# An antibody Fv against a Psychromonas DUF1059 domain-containing protein

Target sequence: MKTMTCRQLGGACEQSFQGETLEEIIEQNKLHIVEMMMQQDEQHIEAARKVKVLMEDSEAKRAWFANKQQLFDELPED

Starting Fv, numbered sequentially along each chain: VH: QVQLVQSGAEVKKPGSSVKVSCKASGYTSSFYLHNWVRQAPGQGLEWMGRVLPYYGITDYAEKFKKRVTITADKSTSTAYMELSSLRSEDTAVYYCARTDLGRNIRIYWGQGTLVTVSS VL: EIVLTQSPDFQSVTPKEKVTITCSANSAAENIYWYQQKPDQSPKLWVHGKSNLESGVPSRFSGSGSGTDFTLTINSLEAEDAATYYCHHSGKRPETFGGGTKVEIK

Co-folded model of the target and the binder:
Amino acid sequence: MKTMTCRQLGGACEQSFQGETLEEIIEQNKLHIVEMMMQQDEQHIEAARKVKVLMEDSEAKRAWFANKQQLFDELPED
Amino acid sequence: QVQLVQSGAEVKKPGSSVKVSCKASGYTSSFYLHNWVRQAPGQGLEWMGRVLPYYGITDYAEKFKKRVTITADKSTSTAYMELSSLRSEDTAVYYCARTDLGRNIRIYWGQGTLVTVSS
Amino acid sequence: EIVLTQSPDFQSVTPKEKVTITCSANSAAENIYWYQQKPDQSPKLWVHGKSNLESGVPSRFSGSGSGTDFTLTINSLEAEDAATYYCHHSGKRPETFGGGTKVEIK
């Protein structure tokens, strides 16, 4: 189990998520981002737009995931 | 302006499956989700599930989880809901509803699709 | 799961009188929507974000509430307001609807 925050995953707050893998943590963050957008939270809407633009570039997308995987790997166990 | 057009009414036998389509036109939002909601005759609205294609999220109500499949085809702007192992209790009007996410929440409903399950 | 309990199930109200519909959640709800549905029609979004009226919704309608308790009010009932009203929670999964409140003209 490792812990990452919404901000560490390109979001806008300190909400935390736990998972055995980066993929598990990312899935929790996706659900959180959807909830925040449905509440019309401006900071999360803007953060989601920035990530979406980044994901449209294949190289930037690969770099983003590699960076987050490295961050996850370097984190201590809970 | 977004419009949702659903496939036509169907009559089905118990034990069969139905697949209802929902075609969107006029779409411009970056983030959206589709809900599927049904309404049995004289009853209230019952949520079945949703899909958010950008995030690859699909959520199902526990009641339907083993029998429903919700999908989307971006190339045709069409969402689908398939319900299997039909019973007479599944007789209802099935609605698709689309929520455009962002600064201004917009919710659009299809016209509904009557599915009648008769023995 | 957030459970929404609407009250009452049914109201028959004299024209020009006030209609009050309540929606109570079993835990804090942040995304409450109200829909109007007339017979043989799809639901229509009526109020969003607790108190924001949709375009074309008459000013005699108002939404209010926070936390677990929400209210839709028709200040002075008109004949075209006869319909079934539903509250809806869509933030957290699963999404849920209230049981509905049918409003008729007495």

Every structure here, and every gain, loss or tie in binding, is a computed estimate rather than a measurement.

## CDR-H2 and CDR-H3

Engineered into the starting Fv, our first reference, VH Ile57→Tyr and VH Leu101→Val are predicted to loosen binding. Tyr57 keeps isoleucine's contacts with target Lys30 and Leu31 and also reaches Val34, but VH Leu52 and Tyr55 lose that valine. The shorter Val101 stays against target Met37 and trades Met38 for Ile45. Other contacts form nearby, yet the rearranged hydrophobic surface apparently fits less well.

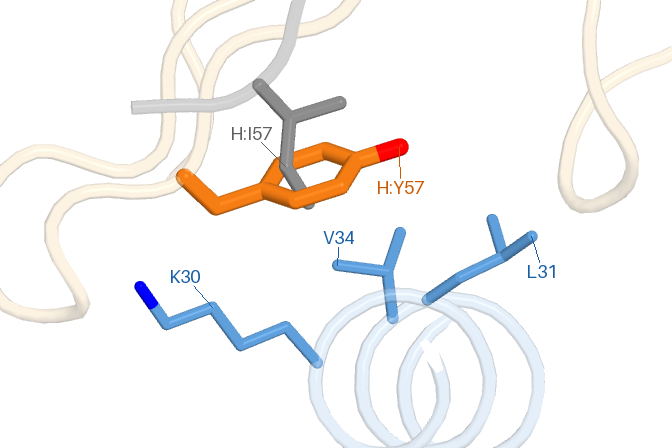
VH Ile57→Tyr beside target Lys30, Leu31 and Val34, with the old side chain gray, the new one orange and target residues blue. In every panel, a dashed line is a polar contact in that particular model; only those that persist from model to model count as bonds in the text.

What VH Ile57→Leu and VH Arg103→Lys produce is essentially unaltered predicted binding. Leucine, similar in size and hydrophobicity to isoleucine, still meets target Lys30 and Leu31. Lys103 loses the salt bridge to target Glu42 but keeps the hydrogen bond from its own backbone to Gln40, so the bridge looks dispensable here. The reference stays.

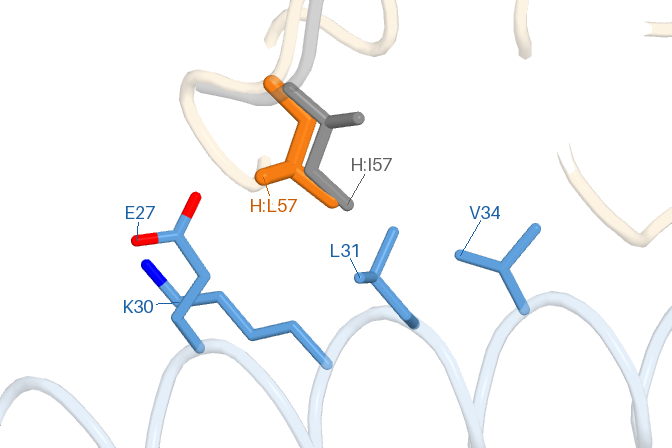
VH Ile57→Leu with target Glu27, Lys30, Leu31 and Val34.

The VH Tyr54→Ala design is set against the reference, and its computed binding is inferior. Tyrosine lies against target Lys52, whereas alanine makes no lasting contact, and a new contact between VH Thr99 and target Met38 does not compensate. This lone swap suggests that the ring usefully covers the lysine's long hydrocarbon stem.

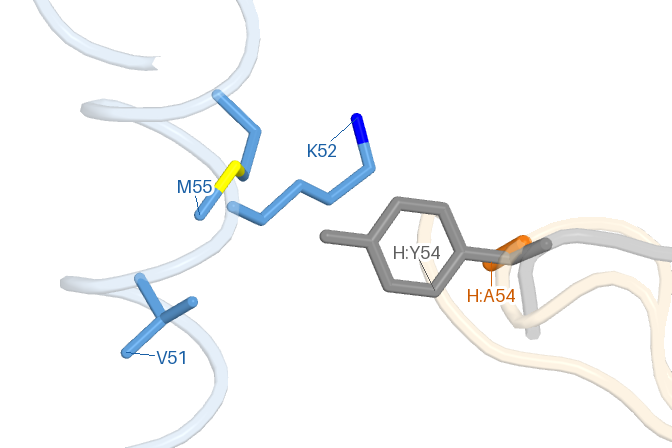
VH Tyr54→Ala with target Val51, Lys52 and Met55.

## CDR-H1 and the surrounding loops

According to the prediction, the design with VH Ser30→Asp, VH Arg103→His and VL Asn31→Asp binds much as the reference does. Asp30 gives up serine's contact with target Lys52 for a salt bridge to Arg49. His103 keeps the backbone bond to target Gln40 and replaces the Glu42 salt bridge with hydrogen bonds to Glu42 and Arg49. VL Asp31 only grazes target Met38 and Gln39, against which asparagine rested. Gains and losses may cancel, and none of the swaps is kept.

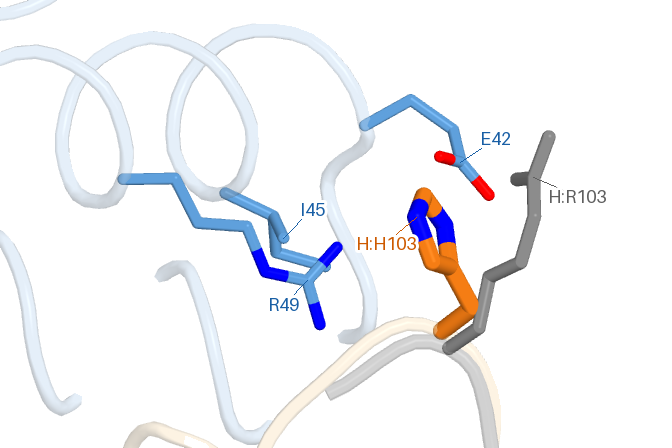
VH Arg103→His with target Glu42, Ile45 and Arg49.

Together, VH Ser30→Trp, VH Tyr55→Asp and VH Ile57→Tyr compromise predicted affinity. Trp30 spreads over target Met37, Ala48, Arg49 and Lys52, largely taking over from VH Phe31. Asp55 forms a salt bridge with target Lys30 but abandons tyrosine's contacts with Val34 and Met37, while Tyr57 leaves target Lys30 and Leu31 for Glu27. A charge pair may be poor compensation for uncovering this hydrophobic stretch of helix.

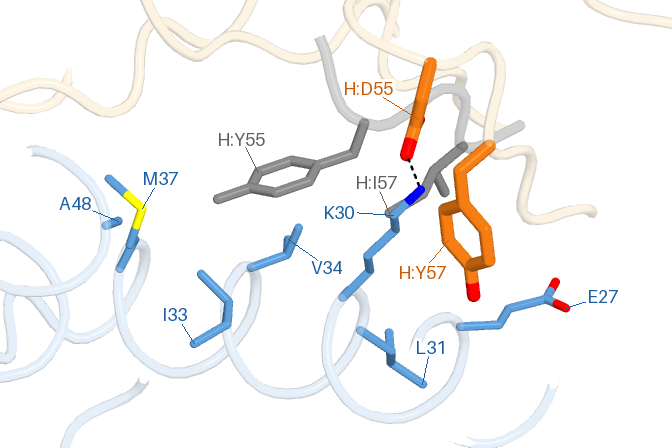
VH Tyr55→Asp and Ile57→Tyr near target Glu27, Lys30, Leu31, Ile33, Val34 and Met37.

Built into the reference, VH Ser30→Trp and VL Ser90→Leu tighten modelled binding. Where serine met only target Lys52, the broad indole covers Ala48 too, although VH Phe31 loses its hold on both and on Arg49. VL Leu90 settles against target Met38, which serine scarcely reached. VH Ile105 also gains that methionine, and VH Tyr55 gains target Ile33. Burying more nonpolar surface is a likely explanation, though neither swap can be credited alone. This design becomes the reference.

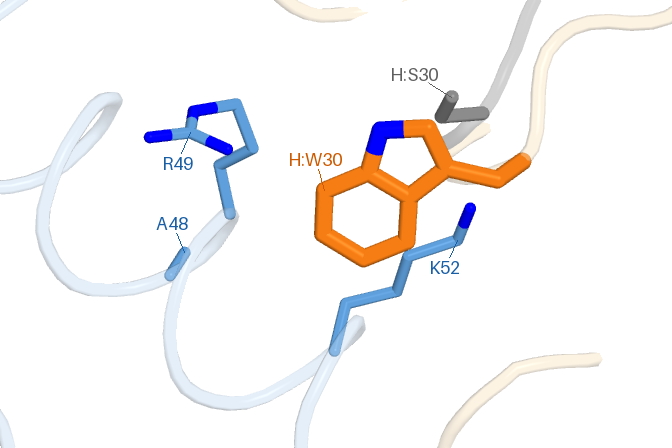
VH Ser30→Trp with target Ala48, Arg49 and Lys52.

The result of VH Trp30→Asp, VH Ile105→Asp and VL Asn31→Trp is much weaker predicted binding. Asp30 pairs with target Arg49, and VH Phe31 returns to the patch tryptophan vacates. Asp105 hydrogen-bonds to target Gln40 but loses Met38, and VH Arg103 loses its backbone bond to Gln40. VL Trp31 bonds to the target backbone at Gln39 instead of Met38. Since Asp30 was tolerated earlier, the disturbance around target Met38 and Gln40 is a plausible contributor.

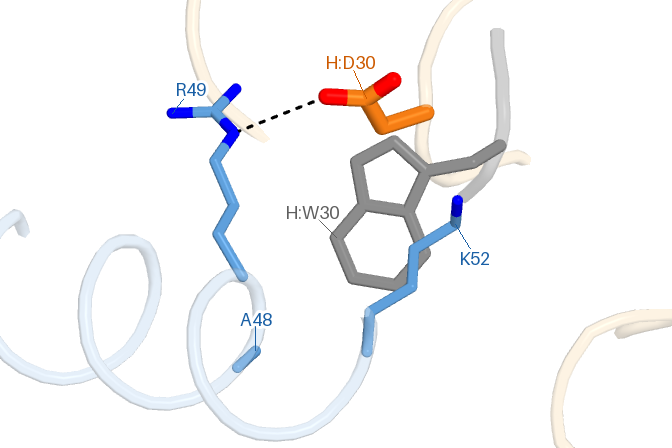
VH Trp30→Asp with target Ala48, Arg49 and Lys52.

## The light-chain loops and CDR-H3

Set against the reference, the VL Ser51→Tyr design is indistinguishable in computed binding. Neither side chain at this CDR-L2 position holds a contact with the target, so the ring seems to have nothing to cover. Serine stays.

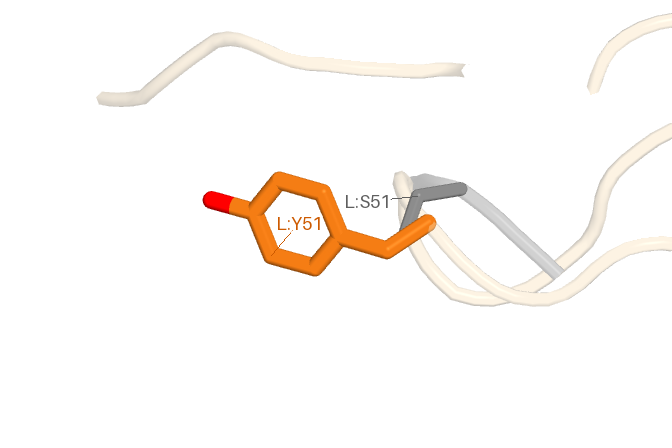
VL Ser51→Tyr, with no target residue close enough to draw.

The prediction has the design with VH Gly102→Ser, VH Ile105→Val and VL Leu90→Tyr binding far worse than the reference. Like glycine, Ser102 only brushes target Met37 and Ile45. Val105 still meets target Met38 and Gln40, and Tyr90 still meets Met38. The clear loss is the backbone bond from VH Arg103 to target Gln40. Replacing a flexible glycine or changing the bulk around the methionine could shift CDR-H3, but the contacts explain little of so large a drop.

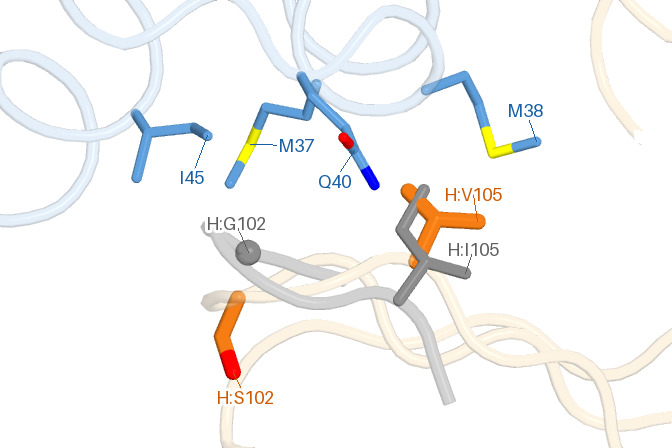
VH Ile105→Val and Gly102→Ser with target Met37, Met38, Gln40 and Ile45.

The swaps VH Trp30→Asp, VH Arg103→Ser and VH Ile105→Tyr severely compromise predicted affinity. Asp30 forms a salt bridge with target Lys52 but leaves Ala48. Ser103 keeps none of arginine's contacts with target Gln40, Glu42 and Ile45. Tyr105 reaches target Ile45 and retains Gln40, at the expense of Met38. Again, a large loss accompanies a weakened hold on target Met38 and Gln40.

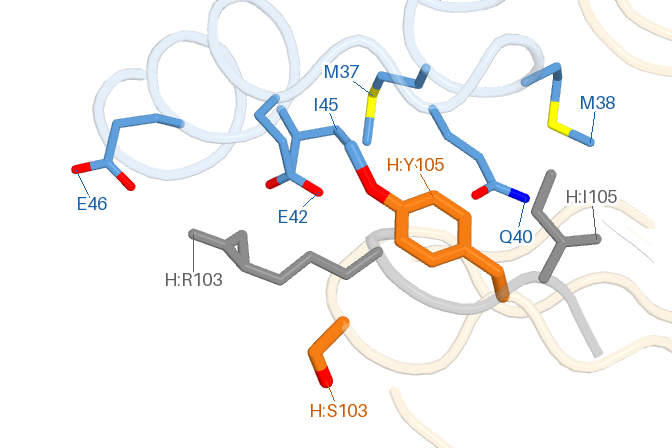
VH Ile105→Tyr and Arg103→Ser near target Met37, Met38, Gln40, Glu42 and Ile45.

## CDR-H2 and its partner loops

Introduced into the reference, VH Tyr54→Asn and VH Arg103→Asn loosen modelled binding. Asn54 loses target Lys52, just as alanine did. Asn103 preserves the backbone bond to target Gln40 but reaches neither Glu42 nor Ile45. VH Phe31 regains target Ala48 as VH Trp30 loses it, and VL Arg93 leaves target Leu31. The missing ring could account for the decline, though position 103 may share in it.

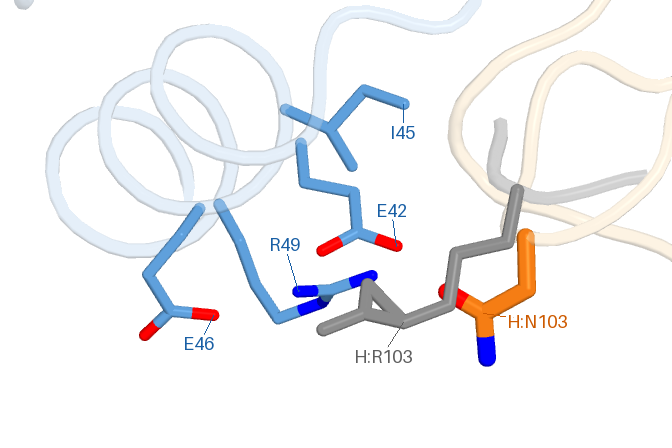
VH Arg103→Asn with target Glu42, Ile45, Glu46 and Arg49.

What VH Trp30→Met, VH Tyr55→Asp and VL Arg93→Thr yield is far weaker predicted binding. In the reference, Trp30 covers target Ala48 and Lys52, Tyr55 covers Lys30, Ile33 and Val34, and Arg93 touches Leu31. The new design cannot be placed reliably on the target, so its contacts are unknown. Removing aromatic cover from separate patches at once may be too much.

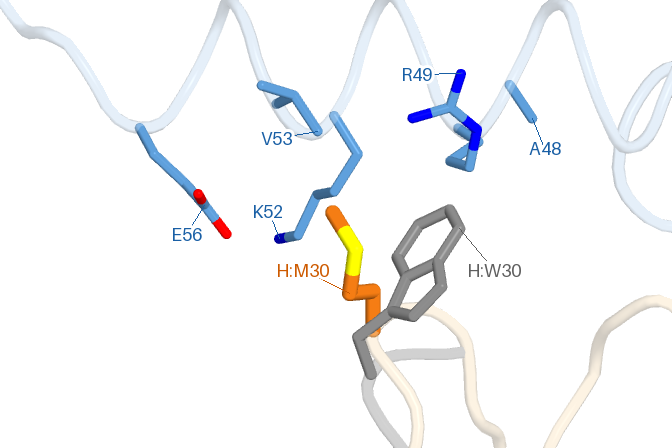
VH Trp30→Met near target Ala48, Arg49 and Lys52.

With VH Leu52→Lys, VH Tyr54→Leu and VL Arg93→Lys, computed binding is far inferior to that of the reference. The original side chains respectively skim target Val34, lie against Lys52 and touch Leu31. Again no dependable bound arrangement emerges. Placing a charge near the valine and removing the Tyr54 ring are both plausible causes.

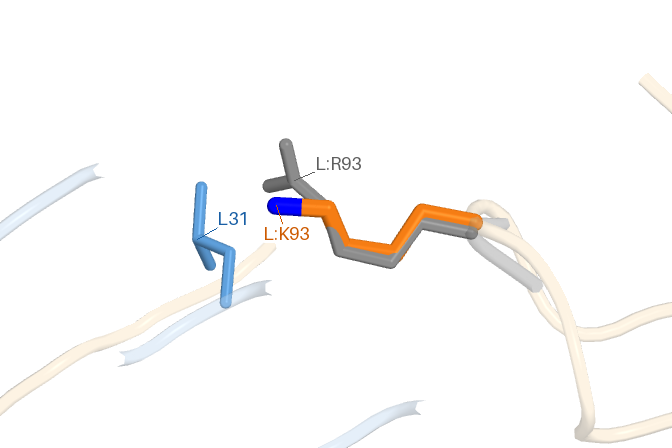
VL Arg93→Lys beside target Leu31, with the variant laid onto the earlier design's pose.

## CDR-L2, CDR-L3 and the base of CDR-H1

According to the prediction, the VL Asn52→Ile design binds no differently from the reference. Neither residue engages the target, so the added hydrophobicity appears to go unused, and the swap is not kept.

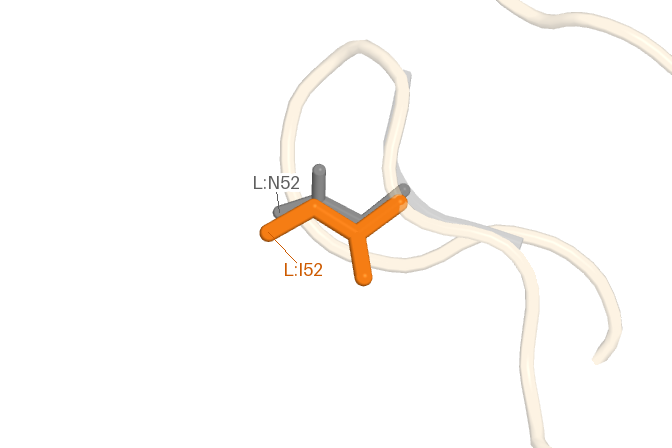
VL Asn52→Ile, with no target residue near enough to show.

Combining VH His34→Ser, VL Asn52→Ile and VL Leu53→Val boosts predicted affinity. None of these positions makes steady contact with the target before or after, and VL Arg93 even loses target Leu31, so contacts do not explain the gain. Ile52 was neutral alone, which points to one or both of the other swaps, perhaps through the way the loops are supported. All three enter the new reference.

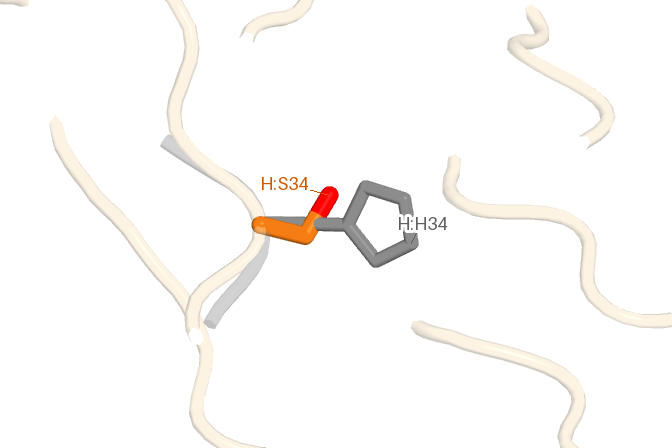
VH His34→Ser, with no target residue within drawing range.

Engineered into this reference, VL Pro94→Arg tightens modelled binding. Neither proline nor arginine holds the target directly, but their neighbors respond: VL Lys92 now lies against target Glu35 and forms a salt bridge with it, and VL Arg93 recovers target Leu31. Removing proline's backbone constraint may let CDR-L3 settle against the helix. The swap is carried forward.

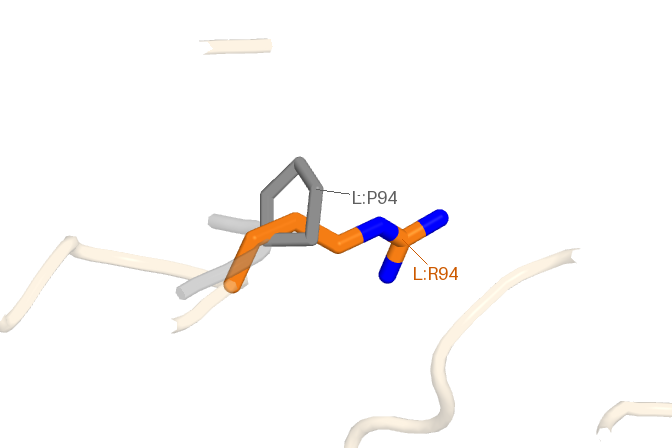
VL Pro94→Arg, with no target residue close enough to draw.

What the reversal VL Ile52→Asn produces is practically unchanged predicted binding. Both residues again stay clear of the target, supporting the view that isoleucine added little to the earlier gain. The reference keeps Ile52.

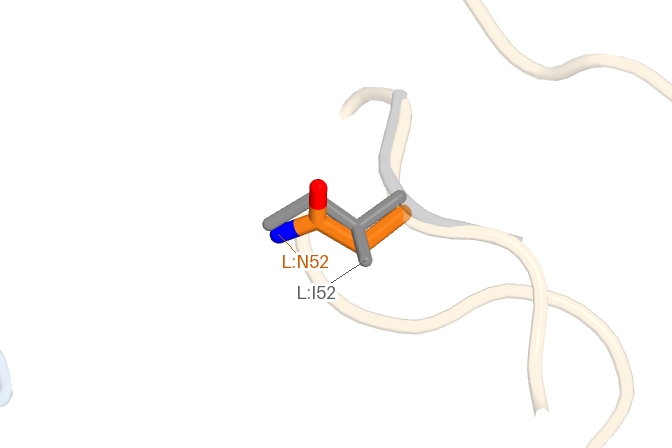
VL Ile52→Asn, with no target residue near enough to show.

## CDR-H3 and the target loop

The design with VH Leu101→Val, VH Arg103→Lys and VH Ile105→Val is set against the reference, and its computed binding is inferior. Val101 keeps target Met38 and adds Met37, which VH Trp30 also gains, but Val105 retains only Gln40 and loses Met38. Lys103 forfeits both the Glu42 salt bridge and the backbone bond to Gln40. Lysine kept that bond earlier, when Leu101 and Ile105 were intact, so shortening these neighbors may unseat the loop.

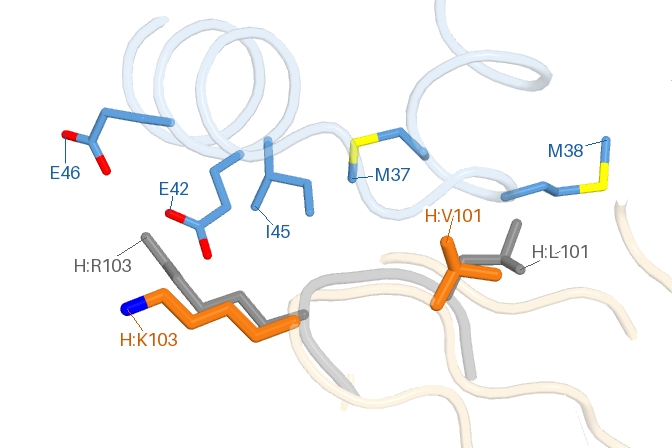
VH Arg103→Lys and Leu101→Val near target Met37, Met38, Glu42 and Ile45.

## The interface as a whole

The best design is the reference established by VL Pro94→Arg. It carries VH Ser30→Trp and His34→Ser, with VL Asn52→Ile, Leu53→Val, Ser90→Leu and Pro94→Arg. It is predicted to bind far better than the starting Fv, with a confidently modelled interface.

Its sequence is: VH: QVQLVQSGAEVKKPGSSVKVSCKASGYTSWFYLSNWVRQAPGQGLEWMGRVLPYYGITDYAEKFKKRVTITADKSTSTAYMELSSLRSEDTAVYYCARTDLGRNIRIYWGQGTLVTVSS VL: EIVLTQSPDFQSVTPKEKVTITCSANSAAENIYWYQQKPDQSPKLWVHGKSIVESGVPSRFSGSGSGTDFTLTINSLEAEDAATYYCHHLGKRRETFGGGTKVEIK

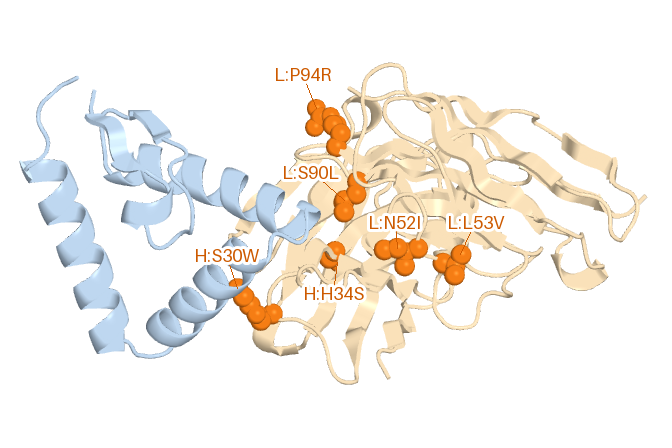
The whole final complex, with the target pale blue, the binder pale orange and side chains that differ from the start as orange spheres.

The predictions favor nonpolar cover for the target's helices. Target Met38 is enclosed by the aliphatic VH Leu101, VH Ile105 and VL Leu90. The stretch from target Lys30 to Met37 meets the rings of VH Phe31 and Tyr55 and the aliphatic VH Leu52 and Ile57, the last of which appears to tolerate leucine. Target Ala48 and Lys52 suit aromatics, with VH Trp30 over both and VH Tyr54 on the lysine. Of these positions, only Tyr54 has support from a lone swap.

Among polar contacts, the predictions favor keeping the backbone bond from VH position 103 to target Gln40, while the salt bridge to Glu42 seems replaceable. They also favor a CDR-L3 without Pro94, in which VL Lys92 pairs with target Glu35 and VL Arg93 reaches Leu31. The smaller VH Ser34 and VL Val53 are worth keeping together, although they lie off the contact surface.

The models discourage removing VH Tyr54. On the evidence of combined swaps, they also discourage aspartate at VH 55 or 105, tyrosine at VH 57, lysine at VH 52 and valine at VH 101 or 105. Extra bulk at VL 51 or 52 brings no predicted benefit.